Target, barstar (a ribonuclease inhibitor) from Zymobacter palmae: MSIAIIEGKAIEKEKDVYVQVASQIDFGVGYGYNYHAFLDRLGYDLERPIHIVWKDHAVSKDVLGRDFDRLVDLMEQIKRDDERFCPEGERFTFSLE

Starting nanobody: QVQLVESGGGVVQAGGSLRLSCAASGSVDSIKRMAWYRQAPGNVRRLVAAIRVKNGRTNYEDSVRGRFTISRDNAENTVSLQMNSLKPEDTAIYYCNVAEYDEDTGLIVESWGQGTQVTVSS

Structure prediction before any mutation:
Amino acid sequence: MSIAIIEGKAIEKEKDVYVQVASQIDFGVGYGYNYHAFLDRLGYDLERPIHIVWKDHAVSKDVLGRDFDRLVDLMEQIKRDDERFCPEGERFTFSLE
Amino acid sequence: QVQLVESGGGVVQAGGSLRLSCAASGSVDSIKRMAWYRQAPGNVRRLVAAIRVKNGRTNYEDSVRGRFTISRDNAENTVSLQMNSLKPEDTAIYYCNVAEYDEDTGLIVESWGQGTQVTVSS
């Protein structure tokens, strides 16, 4: 089980999300700290199960605006994909707190 | 844009075997997952088996586990489905499916083959 906590009050830019998650889950060599790399690692590279908690997400939404919405949509897409392709207990999940 | 060419379908007696193949061409570097779905008459299209390109992880529908094997050739972006111990209930149109990253939109998009008929007679 890999778990990462995004401290929403500490998010000032999109890259801060990529940095915080990669400091807690091993994303491997060559990780680019960008949207595509985040999608690639979470969606298609990393072993399951994975859980991300975005604490104080409303603060991050105020700061990131549309970039926040895009990241949540990405994680929702990955979650729904795993529901099709992975057994329960071996999926990507996330929560907004 | 990825193009998919399926082959290997046909008619076989119960207990027999078939091997389906699907070749992906075009912008194949963006492919993240390859899969086989099937659709029996009067039913929705359902996942049969999938394989993730980078780490090779597979998943199977329960009814085919142990009988079907999905595999791919990394060098040619070809996915195959070896179907053993075939039963009449495996009769369906089988579709190749890929999920690919679209760099222009930042989204995952899916492409489908035309389908290949598998008919298992008693």

The site on barstar is largely helical and rich in acids, including Asp40, Asp45, Glu47, Asp81 and Asp82. Among them lie His36, Leu39, Tyr44, Arg48 and Phe85. The nanobody meets this surface with all three CDR loops and some framework residues. Numbering is sequential along each chain and follows no antibody scheme.

All structures and binding changes here are computed predictions, unconfirmed by measurement. Each mutant carries one edit to the incumbent, the best design so far.

## Arginine at 32

Q: What does arginine in place of Lys32, in the binder's CDR1, do?

A: The mutant ranks worse than the starting design, which stays the incumbent. Lysine forms a salt bridge with the target's Asp40 and lies against Tyr44, and arginine does both too. Elsewhere, binder Leu107 gains packing while Asn59 loses its packing on the target's Phe85. These contacts do not clearly explain the drop.

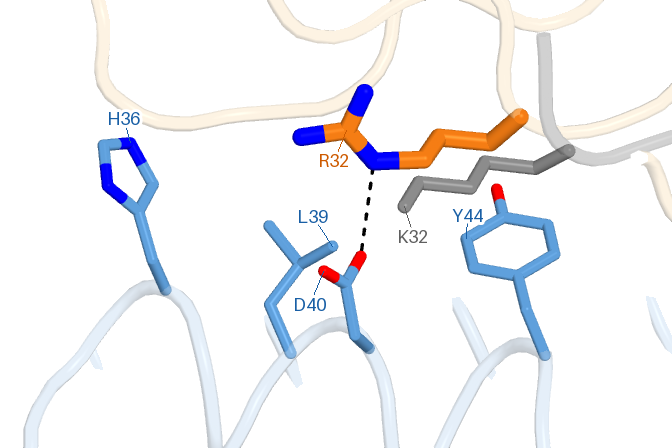
Arginine in place of Lys32 near His36, Leu39, Asp40 and Tyr44, with the old side chain gray, the new one orange and target residues blue. Throughout, dashed lines are the polar contacts of just the one model drawn; the discussion ignores those that don't recur across predictions.

## Isoleucine at 57

Q: How does isoleucine in place of Arg57, in CDR2, fare?

A: It comes out far ahead in the prediction and becomes the incumbent. The arginine's salt bridge to the target's Glu47 gives way to packing against Arg48, Cys86 and Glu90. Binder Lys32 takes over from Lys54 in pairing with the target's Asp45, and binder Arg52 gains a salt bridge to Asp81. A well-fitted hydrophobic group seems worth more here than an exposed charge pair.

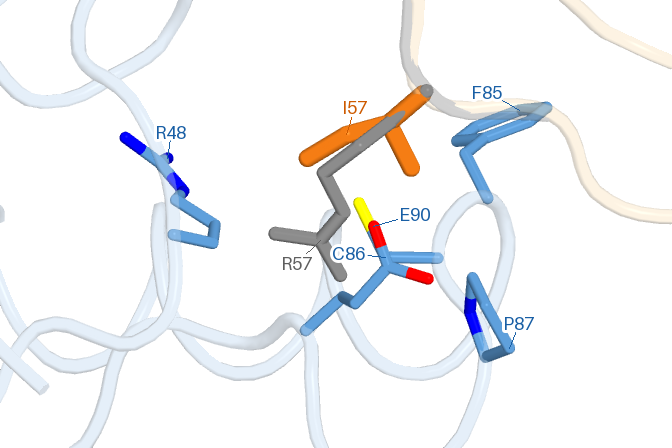
Isoleucine in place of Arg57 near the target's Arg48, Cys86 and Glu90, with the old binder laid onto the new pose.

## Aspartate at 58

Q: And aspartate in place of Thr58, next door in CDR2?

A: The modelled interaction gets much weaker. Threonine only grazes the target's Phe85 and Pro87, and aspartate makes no lasting contact. The pose shifts, and the salt bridges from binder Lys32 to Asp45 and from binder Arg52 to Asp81 disappear. Added negative charge may suit this acidic target poorly, even at the edge of the interface.

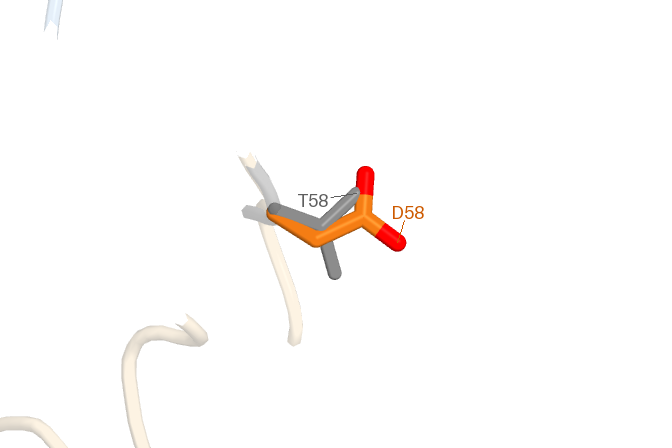
Aspartate in place of Thr58, with the old binder laid onto the new pose and no target residue close enough to draw.

## Valine at 57

Q: What happens with valine in place of the binder's Ile57?

A: This mutant ranks far worse. Valine is branched like isoleucine but one carbon shorter, and it holds no steady contact where isoleucine packs against the target's Arg48, Cys86 and Glu90. Binder Lys32 and Arg52 also let go of Asp45 and Asp81, respectively. Valine probably lacks the reach.

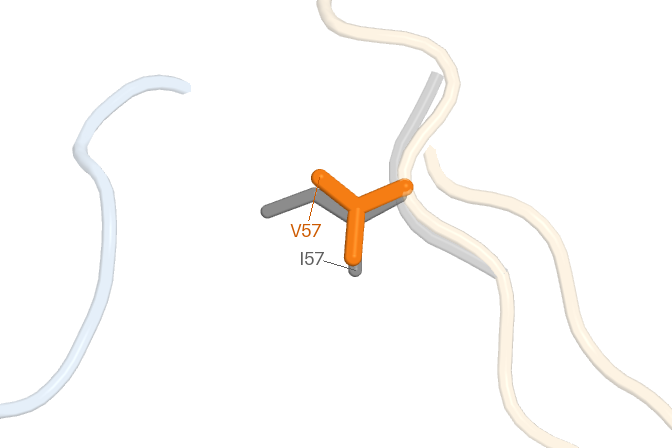
Valine in place of Ile57, with the old binder laid onto the new pose and no target residue near enough to show.

## Leucine at 57

Q: What about leucine in place of Ile57?

A: It falls far behind in the prediction, so isoleucine stays. Leucine is the same size but branches farther from the backbone. It fails to keep the packing on the target's Arg48, Cys86 and Glu90, and the pose shifts. Taken with valine, this suggests that both length and shape matter here.

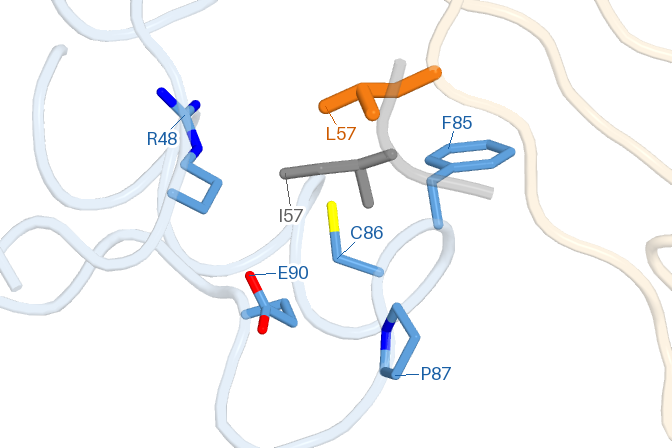
Leucine in place of Ile57, with the target's Arg48, Phe85, Cys86, Pro87 and Glu90.

## Alanine at 106

Q: How does alanine in place of Gly106, in CDR3, compare?

A: The modelled interaction gets stronger, and this mutant is the new incumbent. Glycine merely brushes the target's His36 and Leu39, whereas alanine's methyl group rests against His36. The methyl plausibly fills a small gap and may also steady the loop. The gain comes even though binder Ile57 loses touch with the target's Glu90.

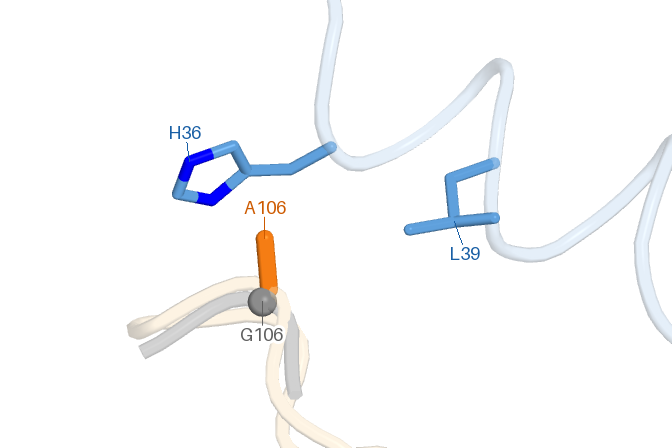
Alanine in place of Gly106 beside the target's His36 and Leu39.

## Lysine at 105

Q: What comes of lysine in place of Thr105, also in CDR3?

A: The mutant ranks worse. Threonine has only a glancing contact with the target's His36, and lysine finds no steady partner. Binder Tyr101 loses its hydrogen bond to the His36 backbone and its packing on Asp40 and Tyr44. The long, charged side chain may unsettle the loop while adding nothing of its own.

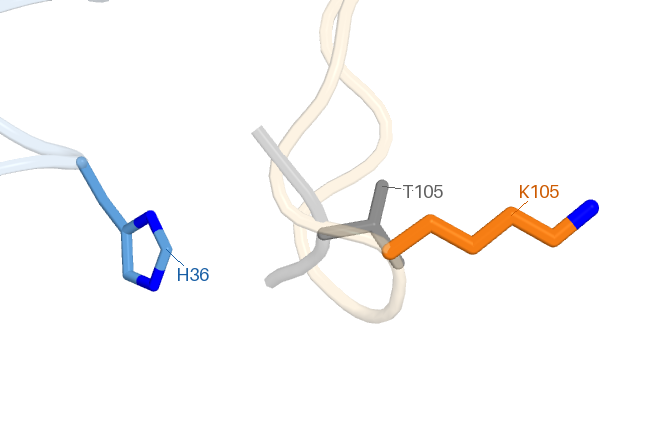
Lysine in place of Thr105 near the target's His36.

## Lysine at 33

Q: What is the effect of lysine in place of Arg33, in CDR1?

A: It comes out far behind in the prediction. Arginine forms a salt bridge with the target's Asp81 and lies against Phe85. With lysine, the complex cannot be placed reliably, so its contacts are unknown. Charge alone appears insufficient, perhaps because arginine's longer reach and flat guanidinium group let it serve both partners.

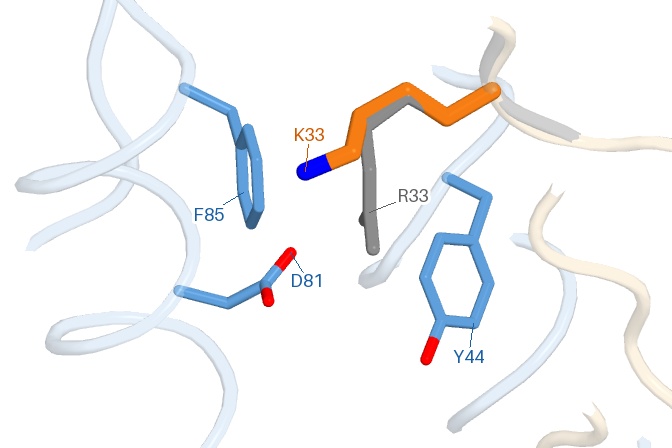
Lysine in place of Arg33, laid onto the earlier design's pose near the target's Tyr44, Asp81 and Phe85.

## Lysine at 106

Q: How does the binder do with lysine in place of Ala106?

A: The modelled interaction becomes far weaker. Alanine's packing on the target's His36 is lost, and lysine settles on nothing. Binder Tyr101 gives up its hold on the His36 backbone and Tyr44, and binder Arg52 parts from Asp81. This spot seems suited to a methyl group but not to a long, charged chain.

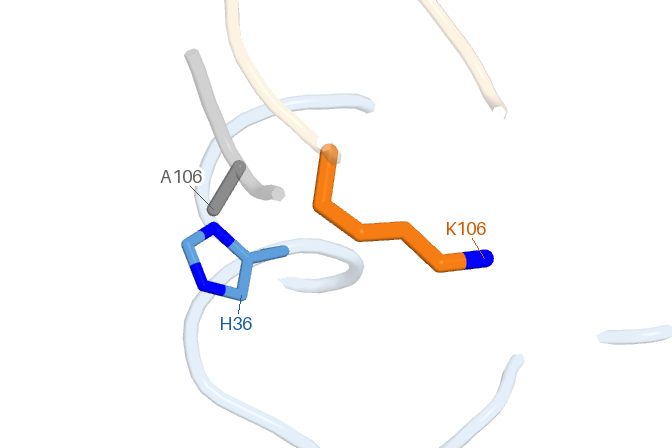
Lysine in place of Ala106 near the target's His36, with the old binder laid onto the new pose.

## Leucine at 32

Q: Where does leucine in place of Lys32 leave the binder?

A: It ranks far worse than the incumbent. There, lysine bridges the target's Asp40 and Asp45 while lying against Tyr44. The leucine mutant yields no trustworthy pose. Leucine cannot pair with either acid, which probably accounts for part of the loss.

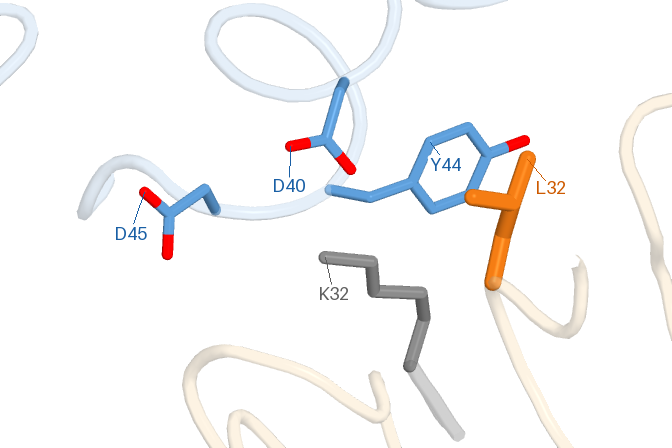
Leucine in place of Lys32, with the target's Asp40, Tyr44 and Asp45.

## Arginine at 54

Q: What follows from arginine in place of Lys54, in CDR2?

A: The prediction puts this mutant far behind. Both side chains rest against the target's Asp45, and the only contact lost is a hydrogen bond from the backbone of binder Glu103 to the target's His36. So small a difference does not explain so large a drop.

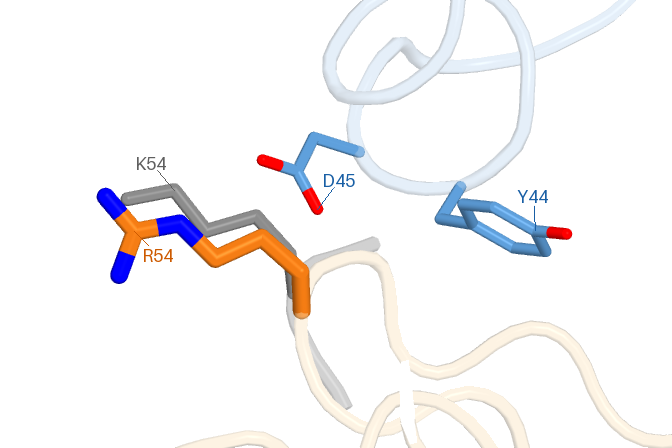
Arginine in place of Lys54 beside the target's Tyr44 and Asp45.

## Phenylalanine at 32

Q: And phenylalanine in place of the binder's Lys32?

A: The modelled interaction gets weaker. The ring packs against the target's Tyr44 and Asp81, but the salt bridges to Asp40 and Asp45 are gone. Binder Tyr101 and Glu103 also lose their hydrogen bonds to His36. Aromatic packing may partly make up for the missing charge, since the drop is milder than with leucine.

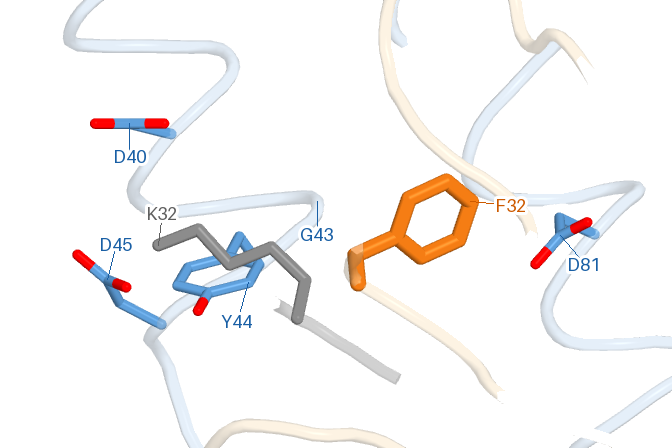
Phenylalanine in place of Lys32 among the target's Asp40, Tyr44, Asp45 and Asp81.

## Valine at 57, with Ala106

Q: With Ala106 now in the binder, how does valine in place of Ile57 fare?

A: It again ranks far worse. Isoleucine's packing on the target's Arg48 and Cys86 vanishes, and valine makes no stable contact. As before, binder Lys32 loses Asp45 and binder Arg52 loses Asp81. The repeat suggests that isoleucine helps seat the wider interface.

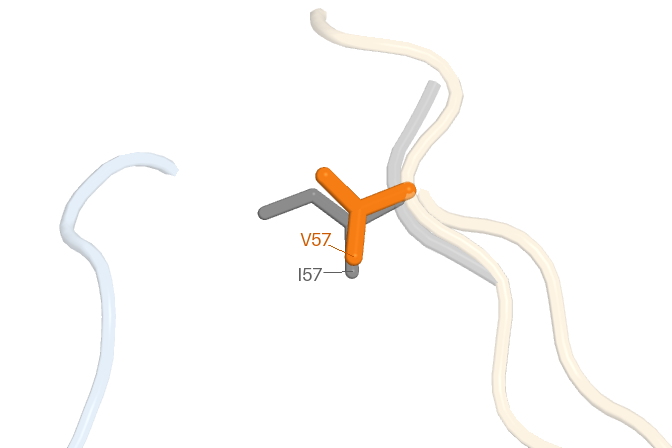
Valine in place of Ile57 in the Ala106 design, with the old binder laid onto the new pose and no target residue close enough to draw.

## Leucine at 108

Q: What does leucine in place of Ile108, in CDR3, change?

A: The mutant ranks about level with the incumbent, which is kept. Either residue packs against the target's Tyr44, though binder Ala106 loses its contact with His36 in the mutant. This position appears less particular about branching than position 57.

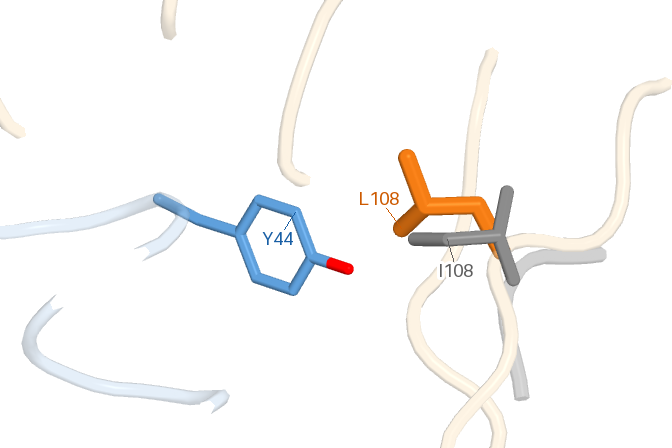
Leucine in place of Ile108 next to the target's Tyr44.

## Leucine at 33

Q: How does leucine in place of the binder's Arg33 turn out?

A: It lands far behind in the prediction. As with lysine, no dependable pose emerges. Leucine might in principle pack on the target's Phe85, but it cannot replace the salt bridge to Asp81. Arginine seems to be needed for its charge and shape together.

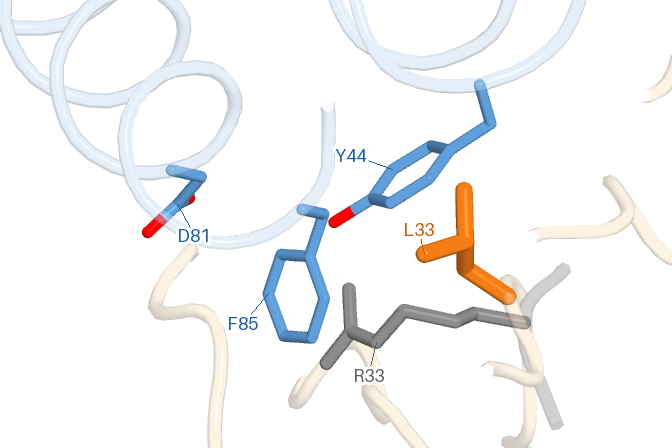
Leucine in place of Arg33, with the target's Tyr44, Asp81 and Phe85.

## Glutamate at 59

Q: What results from glutamate in place of Asn59, in CDR2?

A: The modelled interaction gets much weaker. Asparagine hydrogen-bonds to the backbone of the target's Arg84 and nestles against Phe85, Cys86 and Pro87. Glutamate keeps only Phe85 and sits near the like-charged Asp81. The pose shifts, and binder Arg33 loses both Asp81 and Phe85. Repulsion and the missing hydrogen-bond donor are likely causes.

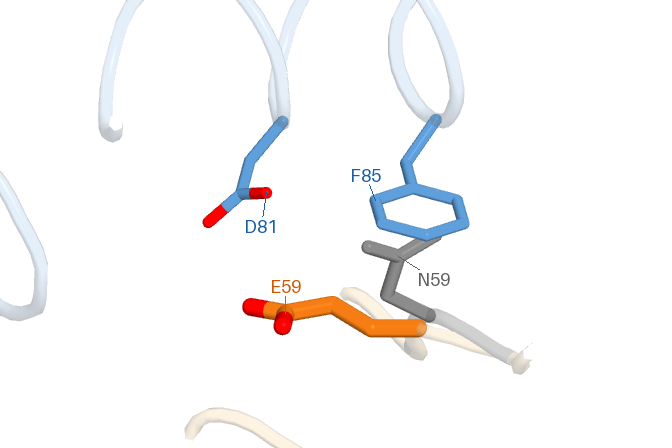
Glutamate in place of Asn59 near the target's Asp81 and Phe85, with the old binder laid onto the new pose.

## The resulting design

The best design carries isoleucine in place of Arg57 and alanine in place of Gly106. It ranks far better than the start, and its interface is predicted with confidence.

Its sequence: QVQLVESGGGVVQAGGSLRLSCAASGSVDSIKRMAWYRQAPGNVRRLVAAIRVKNGITNYEDSVRGRFTISRDNAENTVSLQMNSLKPEDTAIYYCNVAEYDEDTALIVESWGQGTQVTVSS

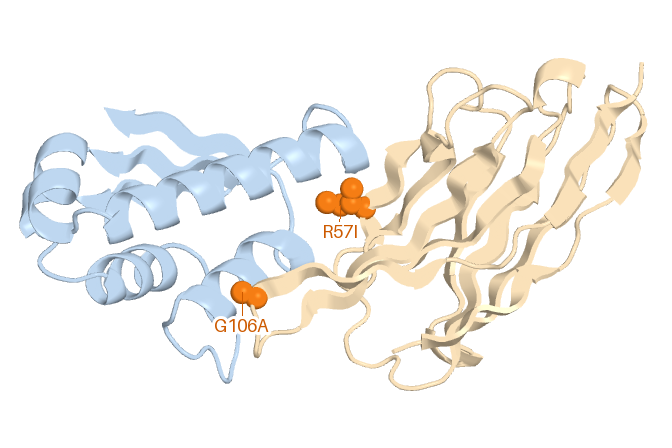
The whole final complex, with the target pale blue, the binder pale orange and the side chains that differ from the start as orange spheres.

## What this target wants

The predictions favor particular positive side chains facing the target's acids. Binder position 32 does best with lysine, which spans Asp40 and Asp45, and position 33 with arginine, which meets Asp81 and Phe85. Position 54 prefers lysine beside Asp45. Binder Arg52, never varied, pairs with Asp81 and Asp82.

Around these charges, the predictions favor close fit: isoleucine at 57 against the target's Arg48 and Cys86, neutral asparagine at 59 along the stretch from Arg84 to Pro87, and a small alanine at 106 against His36. Either isoleucine or leucine at 108 covers the target's Tyr44. Binder Tyr101, Leu47 and Ala50 also line the interface but are untested.

The predictions disfavor acids at binder positions 58 and 59, lysine at 105 or 106, and uncharged replacements at 32 or 33. Even conservative swaps call for care, since exchanging lysine and arginine at 32, 33 or 54, or putting valine or leucine at 57, weakens the modelled interaction.